The target is a plasmid pRiA4b ORF-3 family protein from Lactobacillaceae.

Target sequence: MAFPIAMEIKVELQDRKPSTWRKLVVPIGLRYDQLHVLIQLSFGWQNMHLYQFYTEKDQDSLIVQEFDPELADNPFHQVSQRIAAESYVYPDLDAGPVVYEYDFGEDWLHKISLEKVLTAEELVHDEVALPSCVRGAGPIRREDSGSENEGNGERRAGYSKKTINAQLDRWSGAGEQMILADDLGLRPEF

Starting minibinder sequence: SKEYLYVEATVRNDDGQIVGTQYLLVPAKDFSEDKIITDLFEKKYPAAKTPEEANVDITVLVIG

Folding the sequences together gives this model.
Amino acid sequence: MAFPIAMEIKVELQDRKPSTWRKLVVPIGLRYDQLHVLIQLSFGWQNMHLYQFYTEKDQDSLIVQEFDPELADNPFHQVSQRIAAESYVYPDLDAGPVVYEYDFGEDWLHKISLEKVLTAEELVHDEVALPSCVRGAGPIRREDSGSENEGNGERRAGYSKKTINAQLDRWSGAGEQMILADDLGLRPEF
Amino acid sequence: SKEYLYVEATVRNDDGQIVGTQYLLVPAKDFSEDKIITDLFEKKYPAAKTPEEANVDITVLVIG
Repeated sequence: MAFPIAMEIKVELQDRKPSTWRKLVVPIGLRYDQLHVLIQLSFGWQNMHLYQFYTEKDQDSLIVQEFDPELADNPFHQVSQRIAAESYVYPDLDAGPVVYEYDFGEDWLHKISLEKVLTAEELVHDEVALPSCVRGAGPIRREDSGSENEGNGERRAGYSKKTINAQLDRWSGAGEQMILADDLGLRPEF
Repeated sequence: SKEYLYVEATVRNDDGQIVGTQYLLVPAKDFSEDKIITDLFEKKYPAAKTPEEANVDITVLVIG
């Protein structure tokens, strides 16, 4: 009997042009702190800012890096807070889209949706690594570029499945250590 | 499209230490701990010779 052990998810940057998105195949047991790193790698970012997730259908259902007692004590607005390092992604995606917010100043919003679930046999048949990027569009966008001048004329790298998958392969070897890293070591030009 | 259970299977050695964890979706109508354990031995933990030799804890995390 073949049981699904992976999922294909679509991560789509919101409110920016051109259309920028990635389709990732990831373990079904993925936690939100792991998903944060995979998104950083697939968009060429350096993990330099805070992040959170929330469900699209209940935007007061937050998934956070650290519990915020001031949000919990607000008598006029109730939010729930789950810790990203302790929370699984699949149950929320099975129930509907999830939003990933990165850099509260720039406010990079991504809609995350479940495309399908996959067995190990399907991954082998399709030669899909776990994790991997299987499709995408749109360039790499520089974080913090508005405050410092980056390389001219080539400030945006185009979409490259090969380059993204080279970065995701780093996660396969050292993924838990990357969660704690201050800098993912990605080049500004990606 | 069958309804899935979200399942964690935790494999322990004889000292009770976790040596592996697998997450999977299992059709609710076909749920069988024996089939899950058999699949784990065939694919991930071949050091145990039979399912009876495995220390596997099966936990349903979410009913989806």

All structures and binding outcomes here are computational predictions, and none has been measured.

## Design 1

Problem: The parent sequence, meaning the best so far, is initially the starting minibinder. How does it respond to Y4A/L25N, in its first and second strands?

Solution: The design scores far below the parent sequence, which is kept. In the parent sequence, Y4 rests against target P4 and V117, while L25 meets target P4, I28, Y90 and V117 and forms a backbone hydrogen bond with P4. The variant cannot be placed reliably on the target. Both replacements remove nonpolar surface, a likely cost, but their shares cannot be separated.

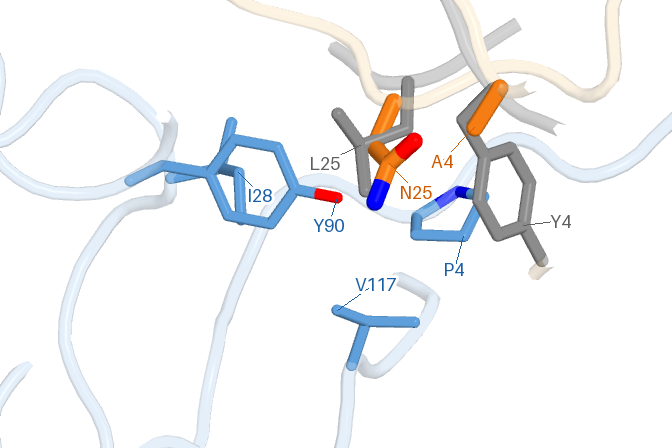
Y4A/L25N near target P4, I28, Y90 and V117, with old side chains gray, new ones orange and target residues blue. Each close-up shows one of several predicted models, with close polar atoms joined by dashes; the discussion ignores those that don't recur across predictions.

## Design 2

Problem: What follows from L24Y/P27K in the second strand, together with D30S in a loop?

Solution: A large predicted loss, so all three are dropped. Binder L24 and P27 both lie against target F3, whereas D30 has no regular partner. No dependable bound model emerges. A bulkier ring and a charged lysine may suit the nonpolar F3 poorly, though neither is tested alone.

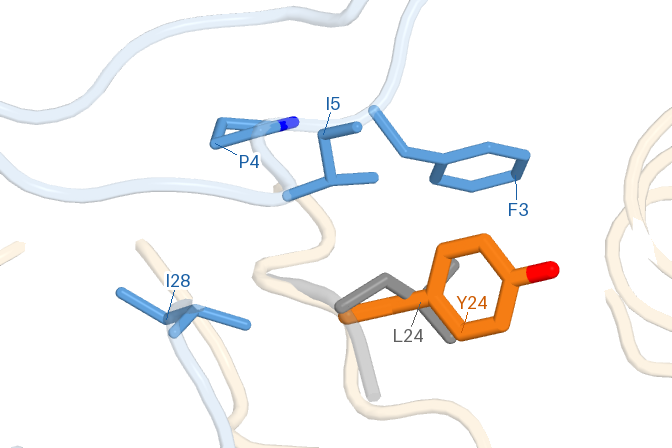
L24Y near target F3, P4, I5 and I28.

## Design 3

Problem: Y23V/D30I/K43E alters the second strand, a loop and the first helix. How does it rank?

Solution: It ranks worse and is set aside. Of the three binder residues, only Y23 engages the target consistently, covering I28, G29 and Y88 and hydrogen bonding to Y88. Valine has neither its reach nor its hydroxyl, making Y23V a plausible cause, but the variant's placement is too uncertain to confirm this.

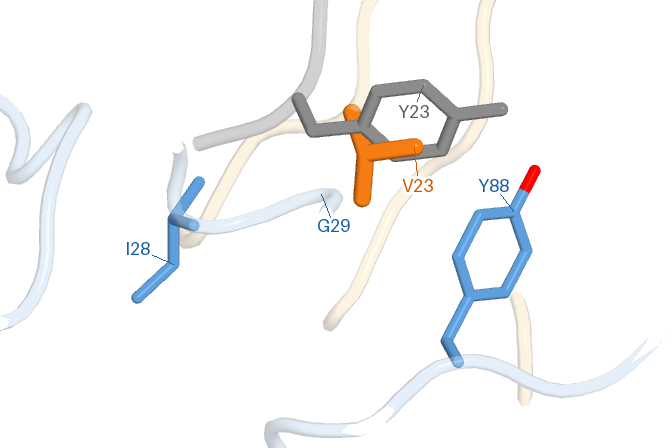
Y23V near target I28, G29 and Y88.

## Design 4

Problem: How does the binder fare with L25V/K35Q/V62N, spread over two strands and the first helix?

Solution: It is predicted to bind far worse, and the parent sequence stays. Besides shortening L25, the design alters K35, which meets target M1, and V62, which grazes target P91. No reliable complex is predicted. Valine may be too short to span L25's nonpolar patch, although the other replacements could contribute.

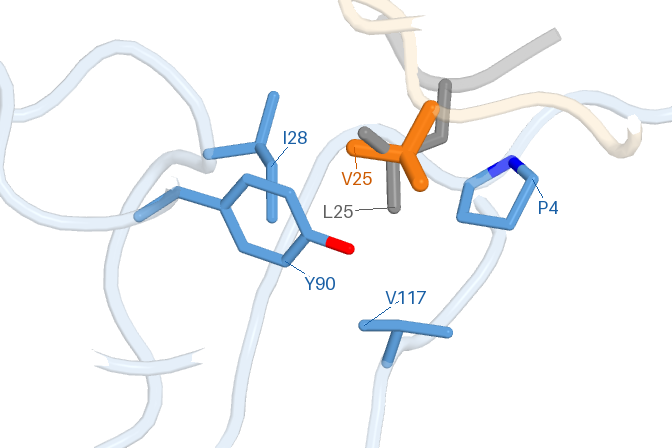
L25V near target P4, I28, Y90 and V117.

## Design 5

Problem: What does L25D, in the second strand, do by itself?

Solution: The modelled interface deteriorates sharply, so leucine stays. With no trustworthy placement after a single replacement, this design isolates the importance of binder position 25. Aspartate would put a charge among target P4, I28, Y90 and V117, probably shedding water without finding a compensating partner.

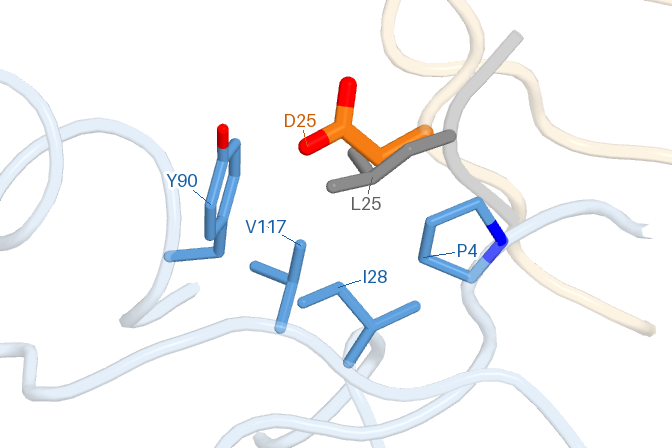
L25D near target P4, I28, Y90 and V117.

## Design 6

Problem: I63L exchanges one isomer for another in the third strand. What is the result?

Solution: The design scores below the parent sequence and is not adopted. Binder I63 has no consistent contact to lose, yet the leucine variant lacks a dependable position on the target. The contacts do not explain this result.

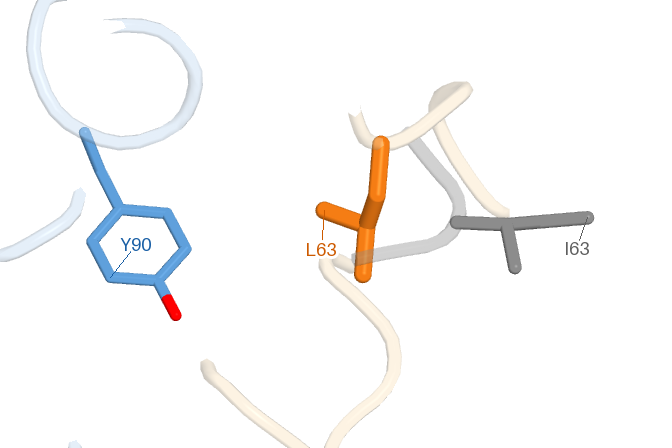
I63L shown with target Y90.

## Design 7

Problem: What happens when I63L is paired with a second replacement in the same strand, as L61E/I63L?

Solution: A predicted gain makes this the new parent sequence. The binder shifts, and L63 takes over the contact with target Y88 from position 61, where the new glutamate has no regular partner. Binder I36 and D39 lose their contacts with target F3.

Since I63L alone ranks worse, its outcome depends on the residue at 61. Perhaps removing one leucine lets the other settle against the tyrosine ring. L61E is not tested alone.

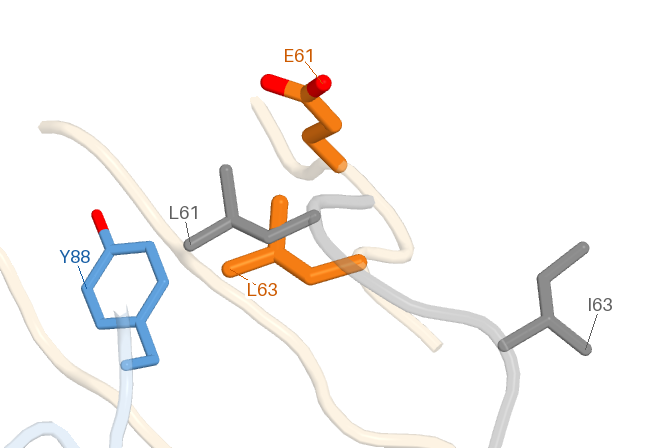
L61E/I63L near target Y88.

## Design 8

Problem: How does G20V/T21D, in the second strand, compare with the parent sequence?

Solution: It ranks worse, and neither replacement is retained. These binder positions have no lasting target contact before or after, so the contacts offer no explanation. An effect on the strand's own shape is possible.

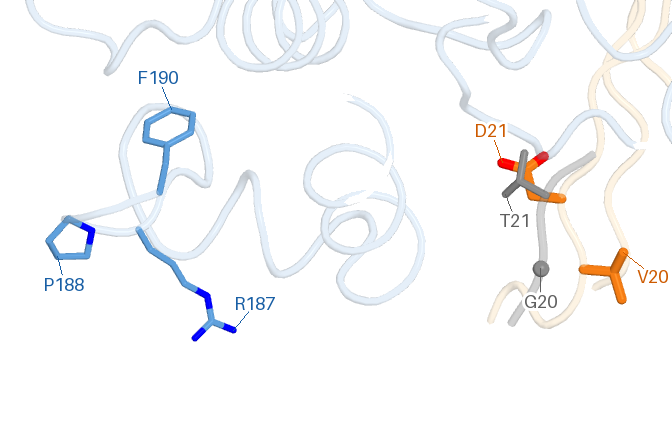
G20V/T21D shown with target R187, P188 and F190.

## Design 9

Problem: Glutamate reaches one carbon farther than aspartate. How does L25E fare in the second strand?

Solution: The design scores far below the parent sequence and is discarded. Binder L25 still covers target P4, I28, Y90 and V117 in the parent sequence, while the variant has no reliable bound arrangement. Extra length does not make an acid acceptable, which suggests that this patch needs a nonpolar side chain.

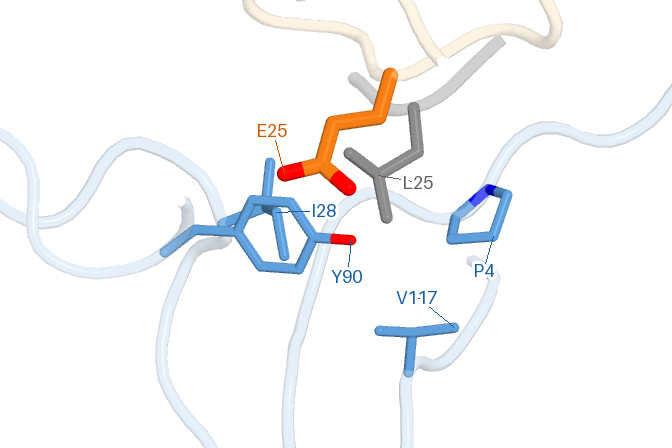
L25E near target P4, I28, Y90 and V117.

## Design 10

Problem: What is the effect of Y6L, which replaces an aromatic residue in the first strand with an aliphatic one?

Solution: The modelled interface improves, and Y6L is carried forward. Binder Y6 contacts target I28, Y88, Y90 and P91 and hydrogen bonds to the backbone of I28. Leucine gives up that bond but keeps all four neighbors. A compact nonpolar side chain apparently fits well enough here to outweigh the lost bond.

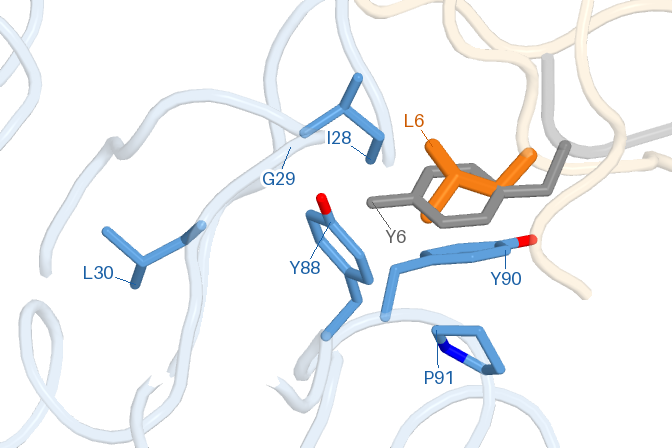
Y6L near target I28, G29, L30, Y88, Y90 and P91.

## Design 11

Problem: V26L adds one carbon to a side chain in the second strand. How does the design rank?

Solution: Far worse, so valine remains. Binder V26 sits against target F3, and with leucine the complex cannot be modelled with confidence. Nonpolar character alone is evidently insufficient. Leucine may crowd F3 or the binder's own core, and it favors strands less than valine does.

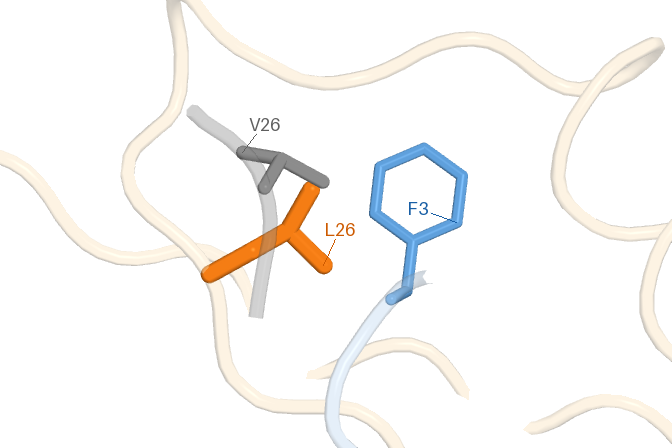
V26L near target F3.

## Design 12

Problem: D39E lengthens an acidic side chain in the first helix. What follows?

Solution: The design is predicted to bind better and becomes the parent sequence. Binder D39 only brushes target F3, whereas E39 makes fuller contact. With the charge unchanged, the benefit may come from the extra methylene meeting the ring, or from glutamate's greater preference for helices.

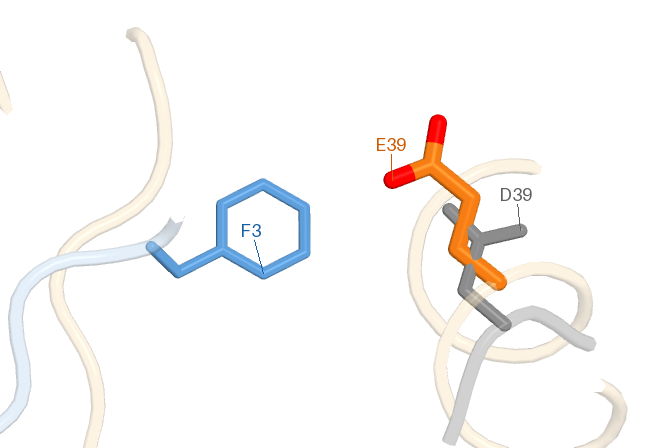
D39E near target F3.

## Design 13

Problem: How does the binder respond to L63E in its third strand?

Solution: With a large predicted loss, so L63 is kept. That leucine lies against target Y88, but glutamate loses the contact and merely skims target P91. A charged group seems a poor substitute for nonpolar cover on the tyrosine ring.

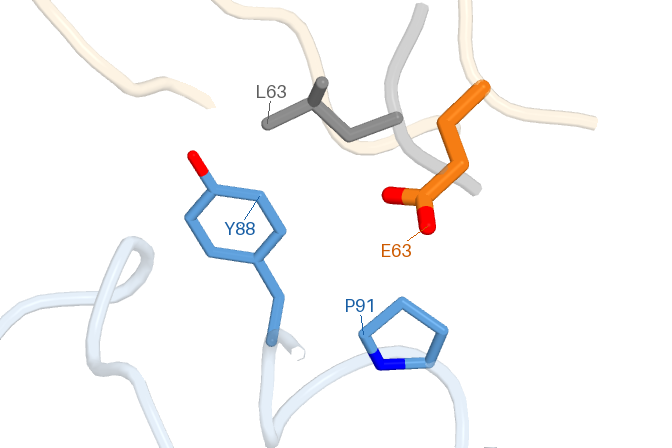
L63E near target Y88 and P91.

## Design 14

Problem: G20N/E39A/K44D changes one position in the second strand and two in the first helix. How does it compare?

Solution: It scores above the parent sequence, and all three replacements are carried forward. Binder A39 still contacts target F3, so a long side chain is not required there. Positions 20 and 44 have no regular target partners before or after. Alanine favors helices and removes a charge beside the ring, which may help, but no single replacement can be credited.

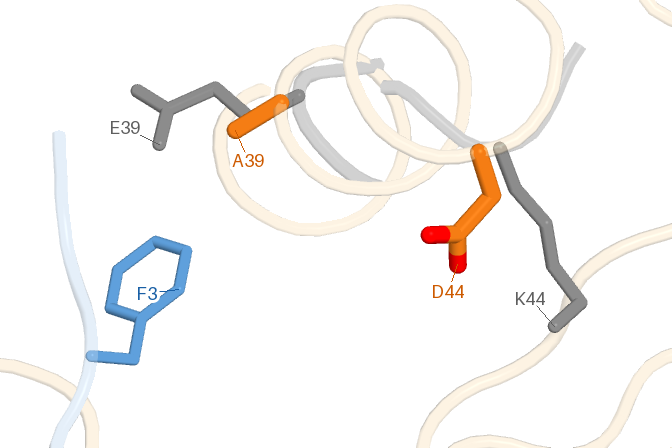
E39A and K44D shown with target F3.

## Design 15

Problem: What comes of L6F/A39D/L63I, in the first strand, first helix and third strand?

Solution: The modelled interface deteriorates, and the parent sequence stands. Binder F6 keeps leucine's partners and adds target G29, I63 still meets target Y88, and Y4 regains a contact with target V117 that the parent sequence lacks. However, D39 only grazes target F3, and binder I36, by now back against that ring, loses it. Poorer cover of F3 may outweigh the additions, though the replacements are not separated.

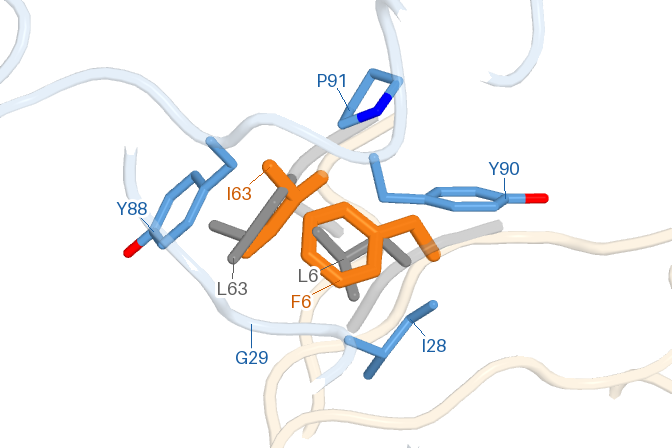
L6F and L63I near target I28, G29, Y88, Y90 and P91.

## Design 16

Problem: How does P27H, in the second strand, affect the ranking?

Solution: The design ranks worse, so proline stays. Binder P27 rests on target F3, while histidine finds no lasting partner. Binder I36 also loses F3, although Y4 gains target V117. Proline's compact, rigid ring probably both contacts F3 and helps hold the surrounding residues in place.

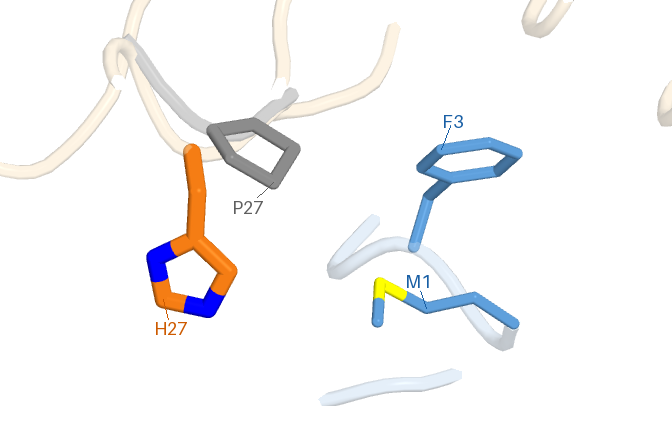
P27H near target M1 and F3.

## Design 17

Problem: L24F introduces an aromatic ring into the second strand. What is the outcome?

Solution: It is predicted to bind worse and is not kept. Binder F24 contacts target F3 as leucine does, but binder I36 and A39 both lose that residue. The larger side chain may hold F3 away from the helix, preserving one contact at the expense of others.

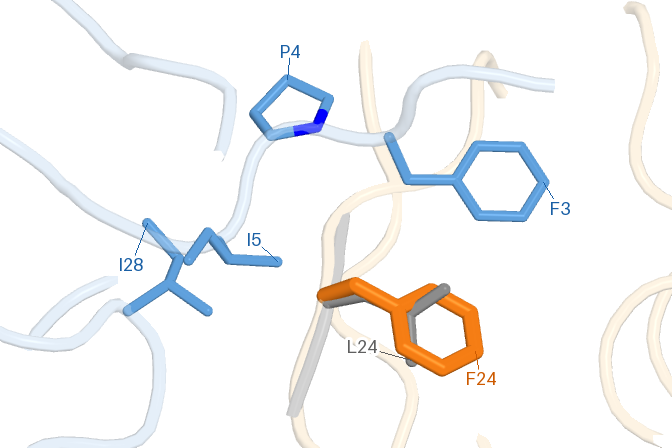
L24F near target F3, P4, I5 and I28.

## Design 18

Problem: How does I36L/A39T/L63A, in the first helix and third strand, fare?

Solution: It scores far below the parent sequence, which is retained. There, I36 and A39 contact target F3, and L63 contacts target Y88. The variant cannot be positioned reliably. Reshaping the helix face while trimming the leucine may disturb both regions, but the individual effects are unknown.

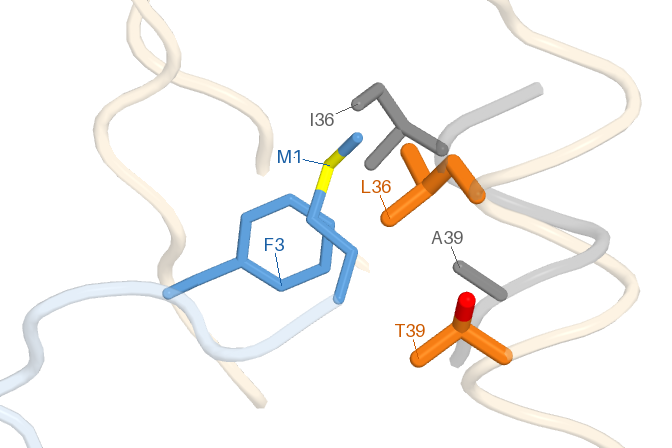
I36L and A39T shown with target M1 and F3.

## What the predictions favor

The best sequence overall is design 14, which carries Y6L/G20N/D39A/K44D/L61E/I63L relative to the start. It ranks far better than the starting minibinder, and its interface is predicted with confidence.

Final sequence: SKEYLLVEATVRNDDGQIVNTQYLLVPAKDFSEDKIITALFEKDYPAAKTPEEANVDITVEVLG

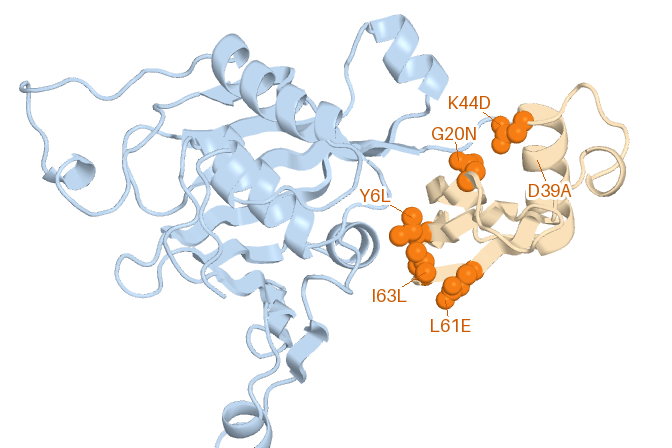
The whole final complex, with the target pale blue, the binder pale orange and side chains that differ from the start as orange spheres.

The predictions favor closely fitted, mostly nonpolar side chains. Binder L25 is central, pairing its backbone with target P4 and covering P4, I28, Y90 and V117, while binder Y4 also meets P4. Either acid at position 25 brings a large predicted loss.

Target F3, in a loop, is surrounded by binder L24, V26 and P27 from the strand and I36, A39 and L40 from the helix. Modest size appears to matter here, since phenylalanine at 24, leucine at 26 and histidine at 27 each rank worse. At 39, glutamate is preferred to aspartate, and the best design has alanine.

Around target Y88, the models favor leucine at binder position 6, which also reaches target I28, Y90 and P91 without needing a hydrogen bond. Binder Y23 covers target G29 and Y88. Leucine at 63 completes this region, and is favored when accompanied by E61.

The predictions argue against acids at 25 or 63, added bulk in the strand beside target F3, and assuming that a chemically similar replacement will be harmless.